# An antibody Fv against a DUF952 domain-containing protein

The surface this antibody covers, on a DUF952 domain-containing protein from Chloroflexota, combines a short, mostly polar helix with neighbouring loops and the edge of a strand. All structures and binding outcomes here are computed predictions, and none comes from an experiment.

Target sequence: MEGSKGYTNMATIFHIAPKDKWKRSSSRGQYTEESLQSEGFIHCSTAEQVVDTANKHFKGQSGLVLLKIDTSDIVSVIAYEANRDSGETYPHIFGPINHDAIKEVIEFPASSDGTFSLPSTLET

Starting design: VH: EVQLVESGGGLVQPGGSLRLSCAASGFTFSDYNIHWVRQAPGKGLEWVGLIFLKSGRIIYDPKFQDRATISADNSKNTAYLQMNSLRAEDTAVYYCARANLFVLDYWGQGTLVTVSS VL: DIQMTQSPSSLSASVGDRVTITCRASRDINNVLNWYQQKPGKAPKVLIYYASELAEGVPSRFSGSGSGTDYTLTISSLQPEDFATYYCLQALGKYRTFGQGTKVEIK

Modelled complex:
């Protein structure tokens, strides 16, 4: 939803994060993940991917938020890399996420059966 | 105590290969990353690449992509750098360093490779 | 590919002088920049990480500042043990890039 200033809105991407971890990052002005240490990047999803990712890796978990990220405002390098098993490409962020690239923080509760669905605010 | 010890340096002929080892101790090896950095005599530091020990992911500076191979054996707490097709400009002290996120916090003392006929 | 320009390449200073060293990145690196000290014949040692955080055991006369593309290492009162070569390292993204180094010599 970019367009008022001549920007190309290439993609909005999402990161599933524990709410408490997100809150702790507020005083630092940037968000980091353990995957930066173990893999070199932060795992992200497109809007079309995020629910499947949540149900595959986060099923039954509570206290999650979605970090809505504008890729035109992120400082860290982004690459879209294929999942070895499926061949599907996912956004990877190779560094901290600067807070001014995070445009919205969306509550992401599981349903009573532990599964996730797309928040209504994202069904534009 | 955290220690990193490089070995495998020495005199190598042009066109030859080197295989360097980085033996680590005093920390949980697979929880960290190992970087290789070199320094030609009288010159600055030059980053070669890294291995993420938990995932096995490897990243090279594009300058070395064609002729460098970084690897590790987590059971031996050892990382390796193999370089092929050596030239005189590859003469350098080669360091390994441990990384916590973006910070190279512990370095070995380096091993000298001399490429000369 | 992120380029780092470090200046000056060398400087001469006396004990007690205030010394400043700069690094400029070819793009915003979001403070993902570290400073290293290297003495002759020794491995580098981290001084400053994340642009401004002092590493363990590093004297408080060292400080780092800057943001975006421009970063500075300052030694407030140079001591005899500070005569060394200093390097910045950017660590944003896949690759790492050292500055060219700054040799600090006795005047």
């Amino acid at each position: 939803m970019e367009g008022s200033k001549g920007y190309t809105n290439m993609a909005t991407i999402f990161h599933i994060a524990p709410k408490d971890k997100w809150k702790r990052s507020s005083s630092r002005g940037q968000y980091t993940e353990e995957s930066l240490q173990s893999e070199g990047f932060i795992h992200c999803s497109t809007a079309e991917q995020v629910v499947d990712t949540a149900n595959k890796h986060f099923k039954g978990q509570s206290g999650l938020v979605l970090l809505k990220i504008d890729t035109s405002d992120i400082v860290s390098v982004i690459a879209y890399e294929a999942n070895r098993d499926s061949g599907e490409t996912y956004p990877h962020i190779f560094g901290p996420i600067n807070h001014d690239a995070i445009k919205e923080v969306i509550e992401f509760p599981a349903s009573s059966d532990g599964t996730f669905s797309l928040p209504s605010t994202l069904e534009t | 105590e955290v220690q990193l010890v490089e070995s495998g340096g020495g005199l190598v002929q042009p066109g030859g290969s080197l295989r360097l080892s980085c033996a680590a101790s005093g920390f949980t090896f697979s929880d960290y990353n190992i970087h290789w950095v070199r320094q030609a005599p009288g010159k600055g530091l030059e980053w070669v690449g890294l291995i993420f020990l938990k995932s096995g992911r490897i990243i090279y500076d594009p300058k070395f992509q064609d002729r460098a191979t970084i690897s590790a054996d987590n059971s031996k707490n050892t990382a390796y750098l193999q370089m092929n097709s050596l030239r005189a400009e590859d003469t350098a002290v080669y360091y390994c360093a441990r990384a916590n996120l973006f910070v190279l916090d512990y370095w070995g003392q380096g091993t000298l490779v001399t490429v000369s006929s | 590919d992120i380029q780092m320009t470090q200046s000056p390449s060398s400087l001469s200073a006396s004990v007690g002088d205030r010394v400043t060293i700069t690094c400029r990145a070819s793009r915003d690196i979001n403070n993902v920049l570290n400073w290293y000290q290297q003495k002759p014949g020794k491995a580098p040692k981290v001084l400053i990480y994340y642009a401004s955080e002092l590493a363990e055991g590093v004297p408080s006369r060292f400080s780092g500042s800057g943001s975006g593309t421009d970063y500075t290492l300052t030694i407030s009162s140079l001591q005899p043990e500070d005569f060394a070569t200093y390097y910045c390292l950017q660590a944003l993204g896949k690759y790492r890039t050292f500055g060219q180094g700054t040799k600090v010599e006795i005047k």

Numbering is sequential along each chain. Antibody residues are marked VH or VL, and unmarked residues belong to the target. At the start, VH surrounds the helical stretch from Leu36 to Glu39, while VL lies against Gln30, Val75 and Ser76. Both chains reach Glu81, Phe94 and Pro96. Each mutant is made from, and compared with, the best design so far, called the working design.

## 1. VH Ser55→Ala

VH Ser55, in CDR-H2, hydrogen-bonds to the backbone of Ser38 and rests against Glu39. The mutation is predicted to be harmless, with no clear gain, and is not kept. Alanine loses the bond but still meets Glu39, so the hydroxyl appears dispensable.

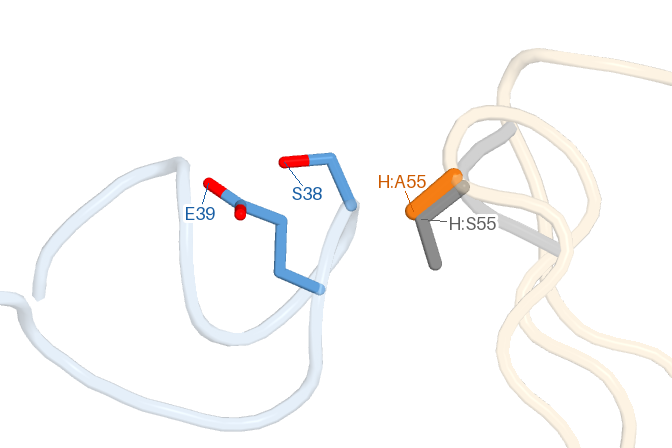
VH Ser55→Ala beside Ser38 and Glu39, with the old side chain gray, the new one orange and target residues blue. The close-ups each come from a single predicted structure, whose polar contacts are dashed; the text follows the consensus of the predictions, so the two can differ.

## 2. VH Phe52→Met, VH Ala99→Ser and VL Gly93→Ser

VH Phe52 covers Ser38, Glu39 and Gly40. The backbone of VH Ala99 bonds to Gln37, and that of VL Gly93 to the backbone of Phe94. Together the mutations are predicted to be harmless, and the working design stands.

Methionine covers the same stretch and VH Ser99 keeps the backbone bond, which may explain the tolerance. VL Ser93 makes no lasting contact, VH Arg57 lets go of Glu81 and Phe94, and VL Asn30 leaves Val75, while VL Tyr50 gains Arg28.

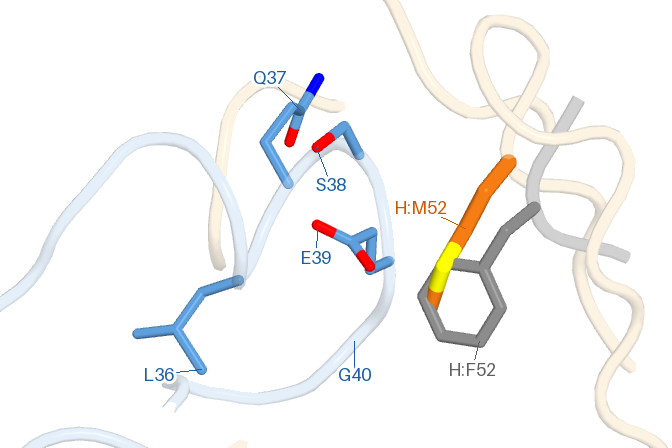
VH Phe52→Met with the target stretch from Leu36 to Gly40.

## 3. VH Asn33→Glu, VH Asn100→Asp and VL Gly93→Ala

VH Asn33 bonds to the backbone of Gln37, VH Asn100 grazes that residue, and VL Gly93 pairs with the Phe94 backbone. This mutant is predicted to be severely harmful and is discarded. No reliable pose emerges. Added negative charge may suit an already acidic helix poorly, but no single mutation can be blamed.

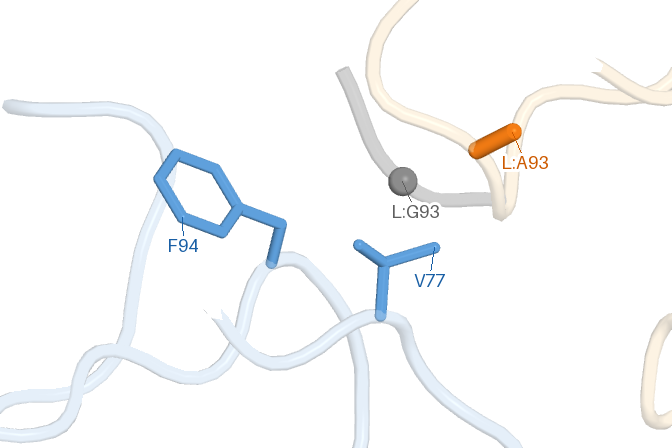
VL Gly93→Ala near Val77 and Phe94, overlaid on the working design's pose.

## 4. VL Asn30→Lys

VL Asn30, in CDR-L1, hydrogen-bonds to Gln30 and touches Val75. Lysine here is predicted to be very harmful and is rejected. The antibody no longer has a well-defined placement, so contacts offer no explanation. A long, charged side chain may not fit where the compact amide sits.

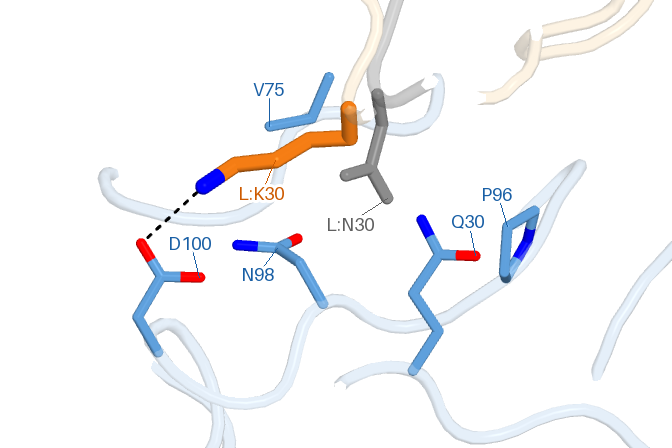
VL Asn30→Lys among Gln30, Val75, Pro96 and Asn98.

## 5. VH Phe102→Leu

The ring of VH Phe102, in CDR-H3, lies over Gly95 and Pro96. The prediction is that leucine is harmful, so phenylalanine stays. Leucine reaches only Pro96, although VL Tyr50 picks up Arg28. A flat ring probably matches this proline-containing loop better than a branched chain does.

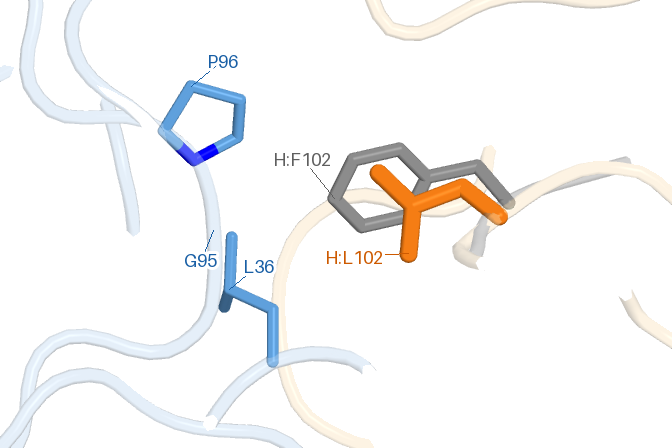
VH Phe102→Leu beside Leu36, Gly95 and Pro96.

## 6. VH Tyr32→Thr, VH Phe52→Pro and VH Leu101→Ala

VH Tyr32 brushes Gln37, and VH Phe52 spans Ser38 to Gly40. VH Leu101 presses against Leu36 and Gln37 and bonds to the latter through its backbone. The combination is predicted to be severely harmful and is dropped. The model finds no convincing arrangement. Shrinking these side chains plausibly strips cover from the helix, and proline may also distort CDR-H2.

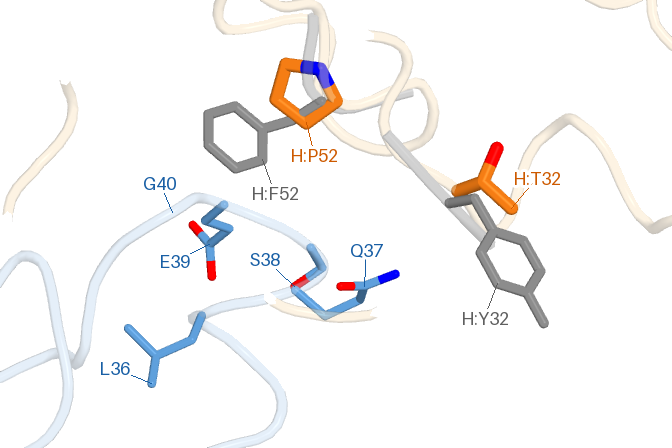
VH Phe52→Pro and VH Tyr32→Thr near Leu36 to Gly40, overlaid on the working design's pose.

## 7. VL Lys94→Ile

VL Lys94, in CDR-L3, forms a salt bridge with Glu81 and leans on Phe94. Isoleucine is predicted to be harmless, though not enough of a change to be adopted. It contacts Val77 and Phe94, so nonpolar packing seems to compensate for the lost charge pair. Elsewhere, VL Tyr50 gains Arg28 and VL Asn30 loses its bond to Gln30.

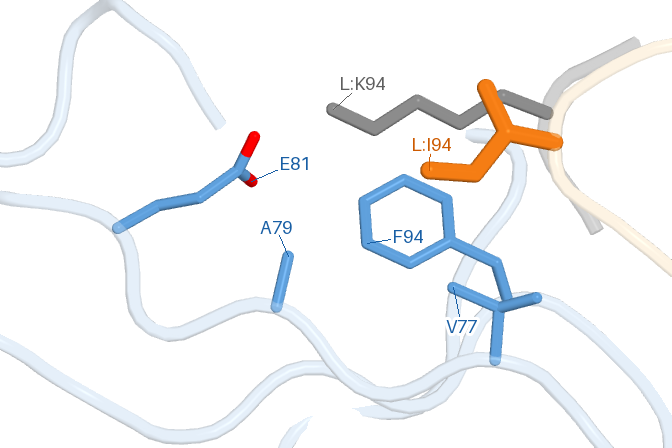
VL Lys94→Ile among Val77, Ala79, Glu81 and Phe94.

## 8. VH Leu101→Phe, VH Phe102→Tyr and VL Ile29→Leu

VH Leu101 holds Leu36 and Gln37, VH Phe102 covers Gly95 and Pro96, and VL Ile29 only skims Val75. Predicted to be harmful, the mutant is set aside.

VH Phe101 and VL Leu29 preserve their predecessors' contacts, but VH Tyr102 retains only Pro96. VL Tyr50 replaces VL Asn30 as the partner of Gln30. The enlarged CDR-H3 side chains may fit less snugly, though the contacts do not single out a cause.

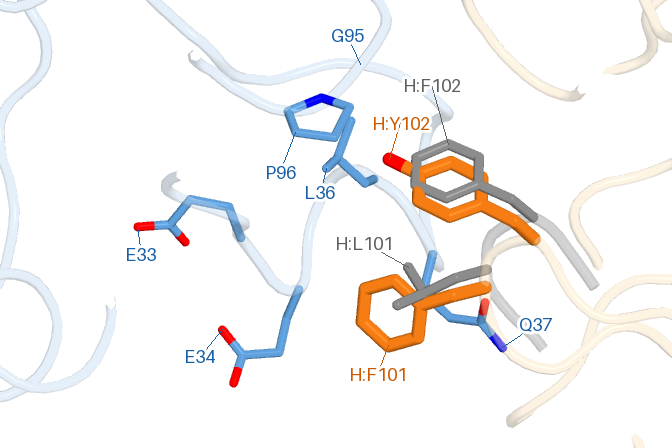
VH Leu101→Phe and VH Phe102→Tyr near Leu36, Gln37, Gly95 and Pro96.

## 9. VL Leu92→Val

VL Leu92, in CDR-L3, sits against Ser76. Shortening it is predicted to be harmless and leaves the working design unchanged. Valine still touches Ser76, and VL Tyr50 gains Arg28. Leucine's extra reach apparently adds little beside this small polar residue.

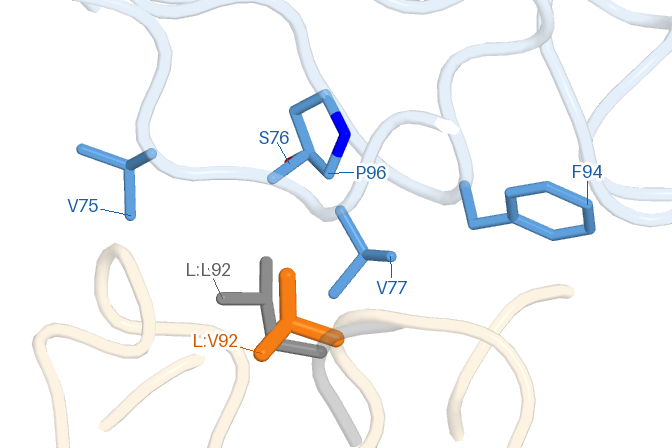
VL Leu92→Val near Val75, Ser76 and Val77.

## 10. VH Ser55→Ala, VL Leu92→Gln and VL Lys94→Ile

VH Ser55 engages Ser38 and Glu39, VL Leu92 touches Ser76, and VL Lys94 meets Glu81 and Phe94. This set is predicted to be helpful, and all three mutations enter the working design.

VL Gln92 hydrogen-bonds to Ser76 and packs against Val75, while VL Ile94 contacts Val77 and Phe94. VH Ala55 keeps Glu39 and forms a backbone-to-backbone bond with Ser38. VL Tyr50 gains Arg28, whereas VL Asp28 and VL Asn30 leave Val75 and the latter loses its Gln30 bond.

Glutamine's amide is an attractive explanation, since the other mutations are neutral singly. It is not tested alone, however, so the credit belongs to the combination.

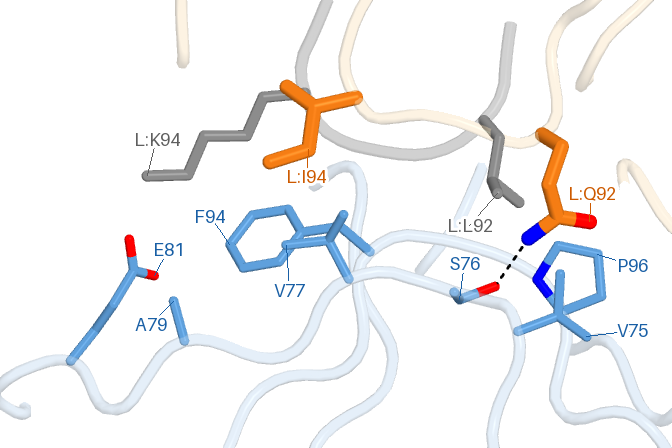
VL Leu92→Gln and VL Lys94→Ile near Val75, Ser76, Val77, Glu81 and Phe94.

## 11. VH Arg57→Ile, VH Asn100→Ser and VL Ile94→Phe

VH Arg57 pairs with Glu81 and lies against Phe94. VH Asn100 is at the fringe of Gln37, and VL Ile94 meets Val77 and Phe94. The result is predicted to be very harmful and is not retained. No dependable pose remains. Removing the remaining positive partner of Glu81 while adding bulk nearby could be responsible, but the effects cannot be separated.

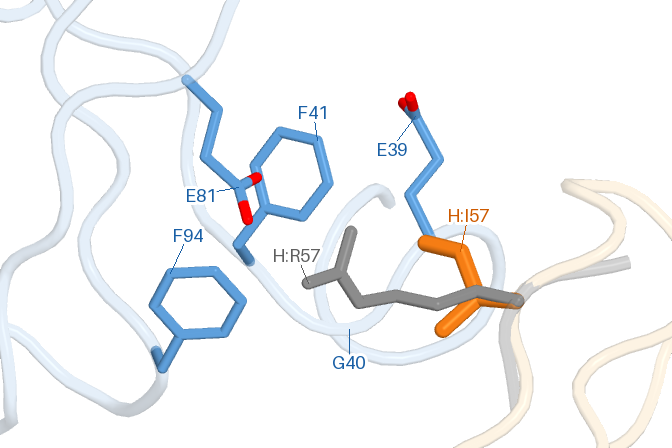
VH Arg57→Ile near Glu39, Phe41, Glu81 and Phe94, overlaid on the working design's pose.

## 12. VL Tyr49→Asn

VL Tyr49, a framework residue just before CDR-L2, makes only glancing contact with Arg28. The mutation is predicted to be strongly helpful and joins the working design.

Asparagine has no persistent target contact, so the gain is not explained directly. VH Asn33 now bonds to the side chain of Gln37 instead of its backbone. In the resulting model, VL Tyr50 and VL Glu53 both engage Arg28, suggesting that removing the ring may give that arginine room to settle.

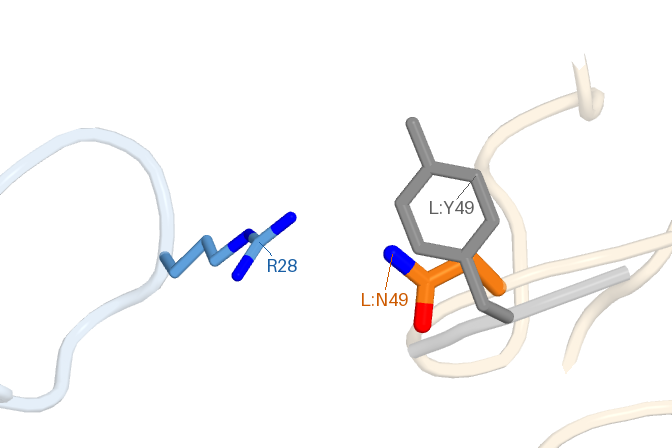
VL Tyr49→Asn beside Arg28.

## 13. VH Asn33→Thr, VH Phe52→Leu and VH Arg57→Leu

VH Asn33 bonds to Gln37, and VH Phe52 covers Ser38 to Gly40. VH Arg57 bonds to the Glu39 backbone, contacts Phe41 and Phe94, and pairs with Glu81. Replacing all three is predicted to be severely harmful, so the working design holds. The complex has no trustworthy pose, perhaps because several supports around the helix change at once.

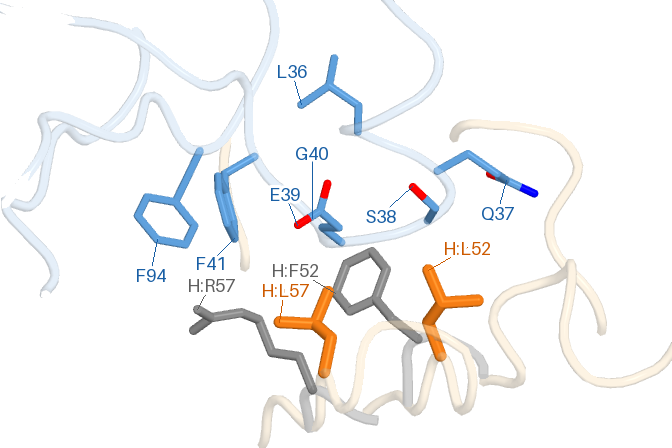
VH Phe52→Leu and VH Arg57→Leu near Leu36 to Phe41 and Phe94, overlaid on the working design's pose.

## 14. VH Asn33→Gln, VH Phe102→Ala and VL Tyr50→Leu

VH Asn33 bonds to Gln37, and VH Phe102 now rests on Pro96 alone. VL Tyr50 lies against Arg28 and Gln30 and bonds to the Arg28 backbone. These mutations are predicted to be very harmful and go no further. The antibody's placement becomes uncertain. Losing both rings is a plausible cause, although the longer amide may contribute.

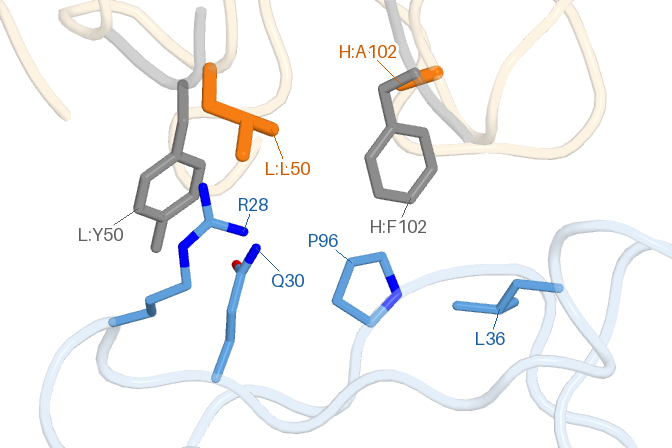
VL Tyr50→Leu and VH Phe102→Ala with Arg28, Gln30, Leu36 and Pro96.

## 15. VH Arg57→Met

VH Arg57, in CDR-H2, links Glu39, Phe41, Glu81 and Phe94. On its own, methionine is predicted to be harmful and is not kept. It touches Gly40 and Phe94 but can supply neither the salt bridge nor the bond to the Glu39 backbone. The charged tip therefore seems useful here. Mutant 2 tolerates losing the bridge, but still carries both this arginine and VL Lys94.

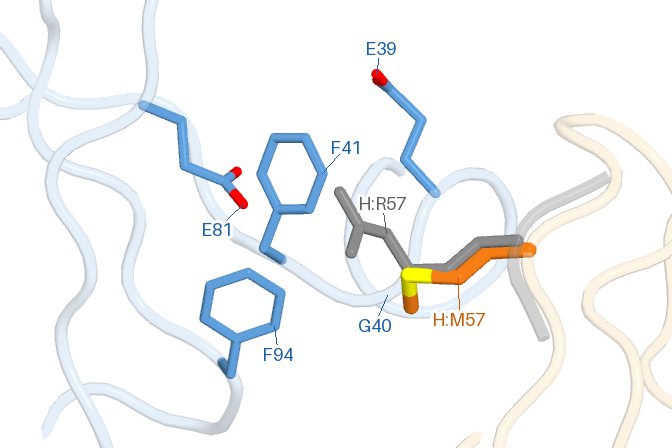
VH Arg57→Met among Glu39, Gly40, Phe41, Glu81 and Phe94.

## 16. VH Phe52→Ile

VH Phe52 lies along Ser38, Glu39 and Gly40. Isoleucine is predicted to be harmful, and the ring is retained. The new side chain misses Gly40, VH Ala55 loses Ser38 and Glu39, and VH Asn33 shifts back to the Gln37 backbone. Since methionine covers the whole stretch in mutant 2, reach and shape probably matter more than aromaticity.

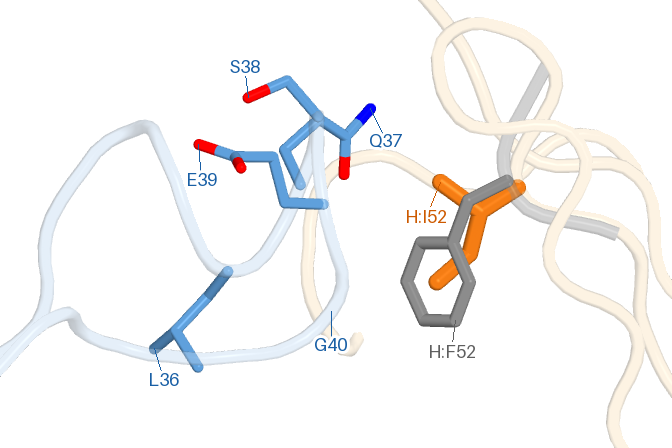
VH Phe52→Ile with the target stretch from Leu36 to Gly40.

## What the target asks of a binder

The best design overall is mutant 12, carrying VH Ser55→Ala and VL Tyr49→Asn, Leu92→Gln and Lys94→Ile. Its modelled interface is well defined, and its predicted binding is far better than that of the start.

Final design: VH: EVQLVESGGGLVQPGGSLRLSCAASGFTFSDYNIHWVRQAPGKGLEWVGLIFLKAGRIIYDPKFQDRATISADNSKNTAYLQMNSLRAEDTAVYYCARANLFVLDYWGQGTLVTVSS VL: DIQMTQSPSSLSASVGDRVTITCRASRDINNVLNWYQQKPGKAPKVLINYASELAEGVPSRFSGSGSGTDYTLTISSLQPEDFATYYCLQAQGIYRTFGQGTKVEIK

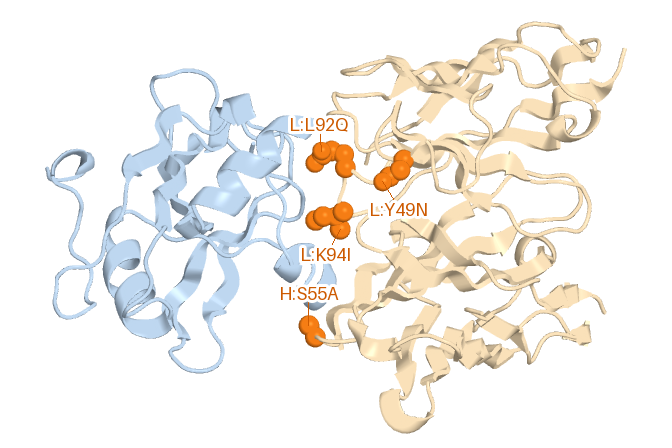
The final complex, with the target pale blue, the binder pale orange and side chains that differ from the start as orange spheres.

The predictions favor a close wrap around the helix. Gln37 takes hydrogen bonds from VH Asn33 and the backbones of VH Asp31, Ala99 and Leu101. Beside it, VH position 52 needs a nonpolar side chain that reaches Gly40, while VH position 55 can be small. Arginine is preferred at VH position 57, facing Glu81, and phenylalanine at VH position 102, over Pro96.

On VL, the favored arrangement combines glutamine at position 92 for Ser76 with isoleucine at position 94 for Val77 and Phe94. Around Arg28, it has a small polar residue at position 49, with VL Tyr50 and VL Glu53 making the contacts.

The predictions argue against lysine at VL position 30, branched aliphatic replacements for VH Phe52 or VH Phe102, and an uncharged residue at VH position 57. Every mutant altering VH Asn33 or VH Asn100 also fares badly, but always alongside other mutations, so their individual importance remains uncertain.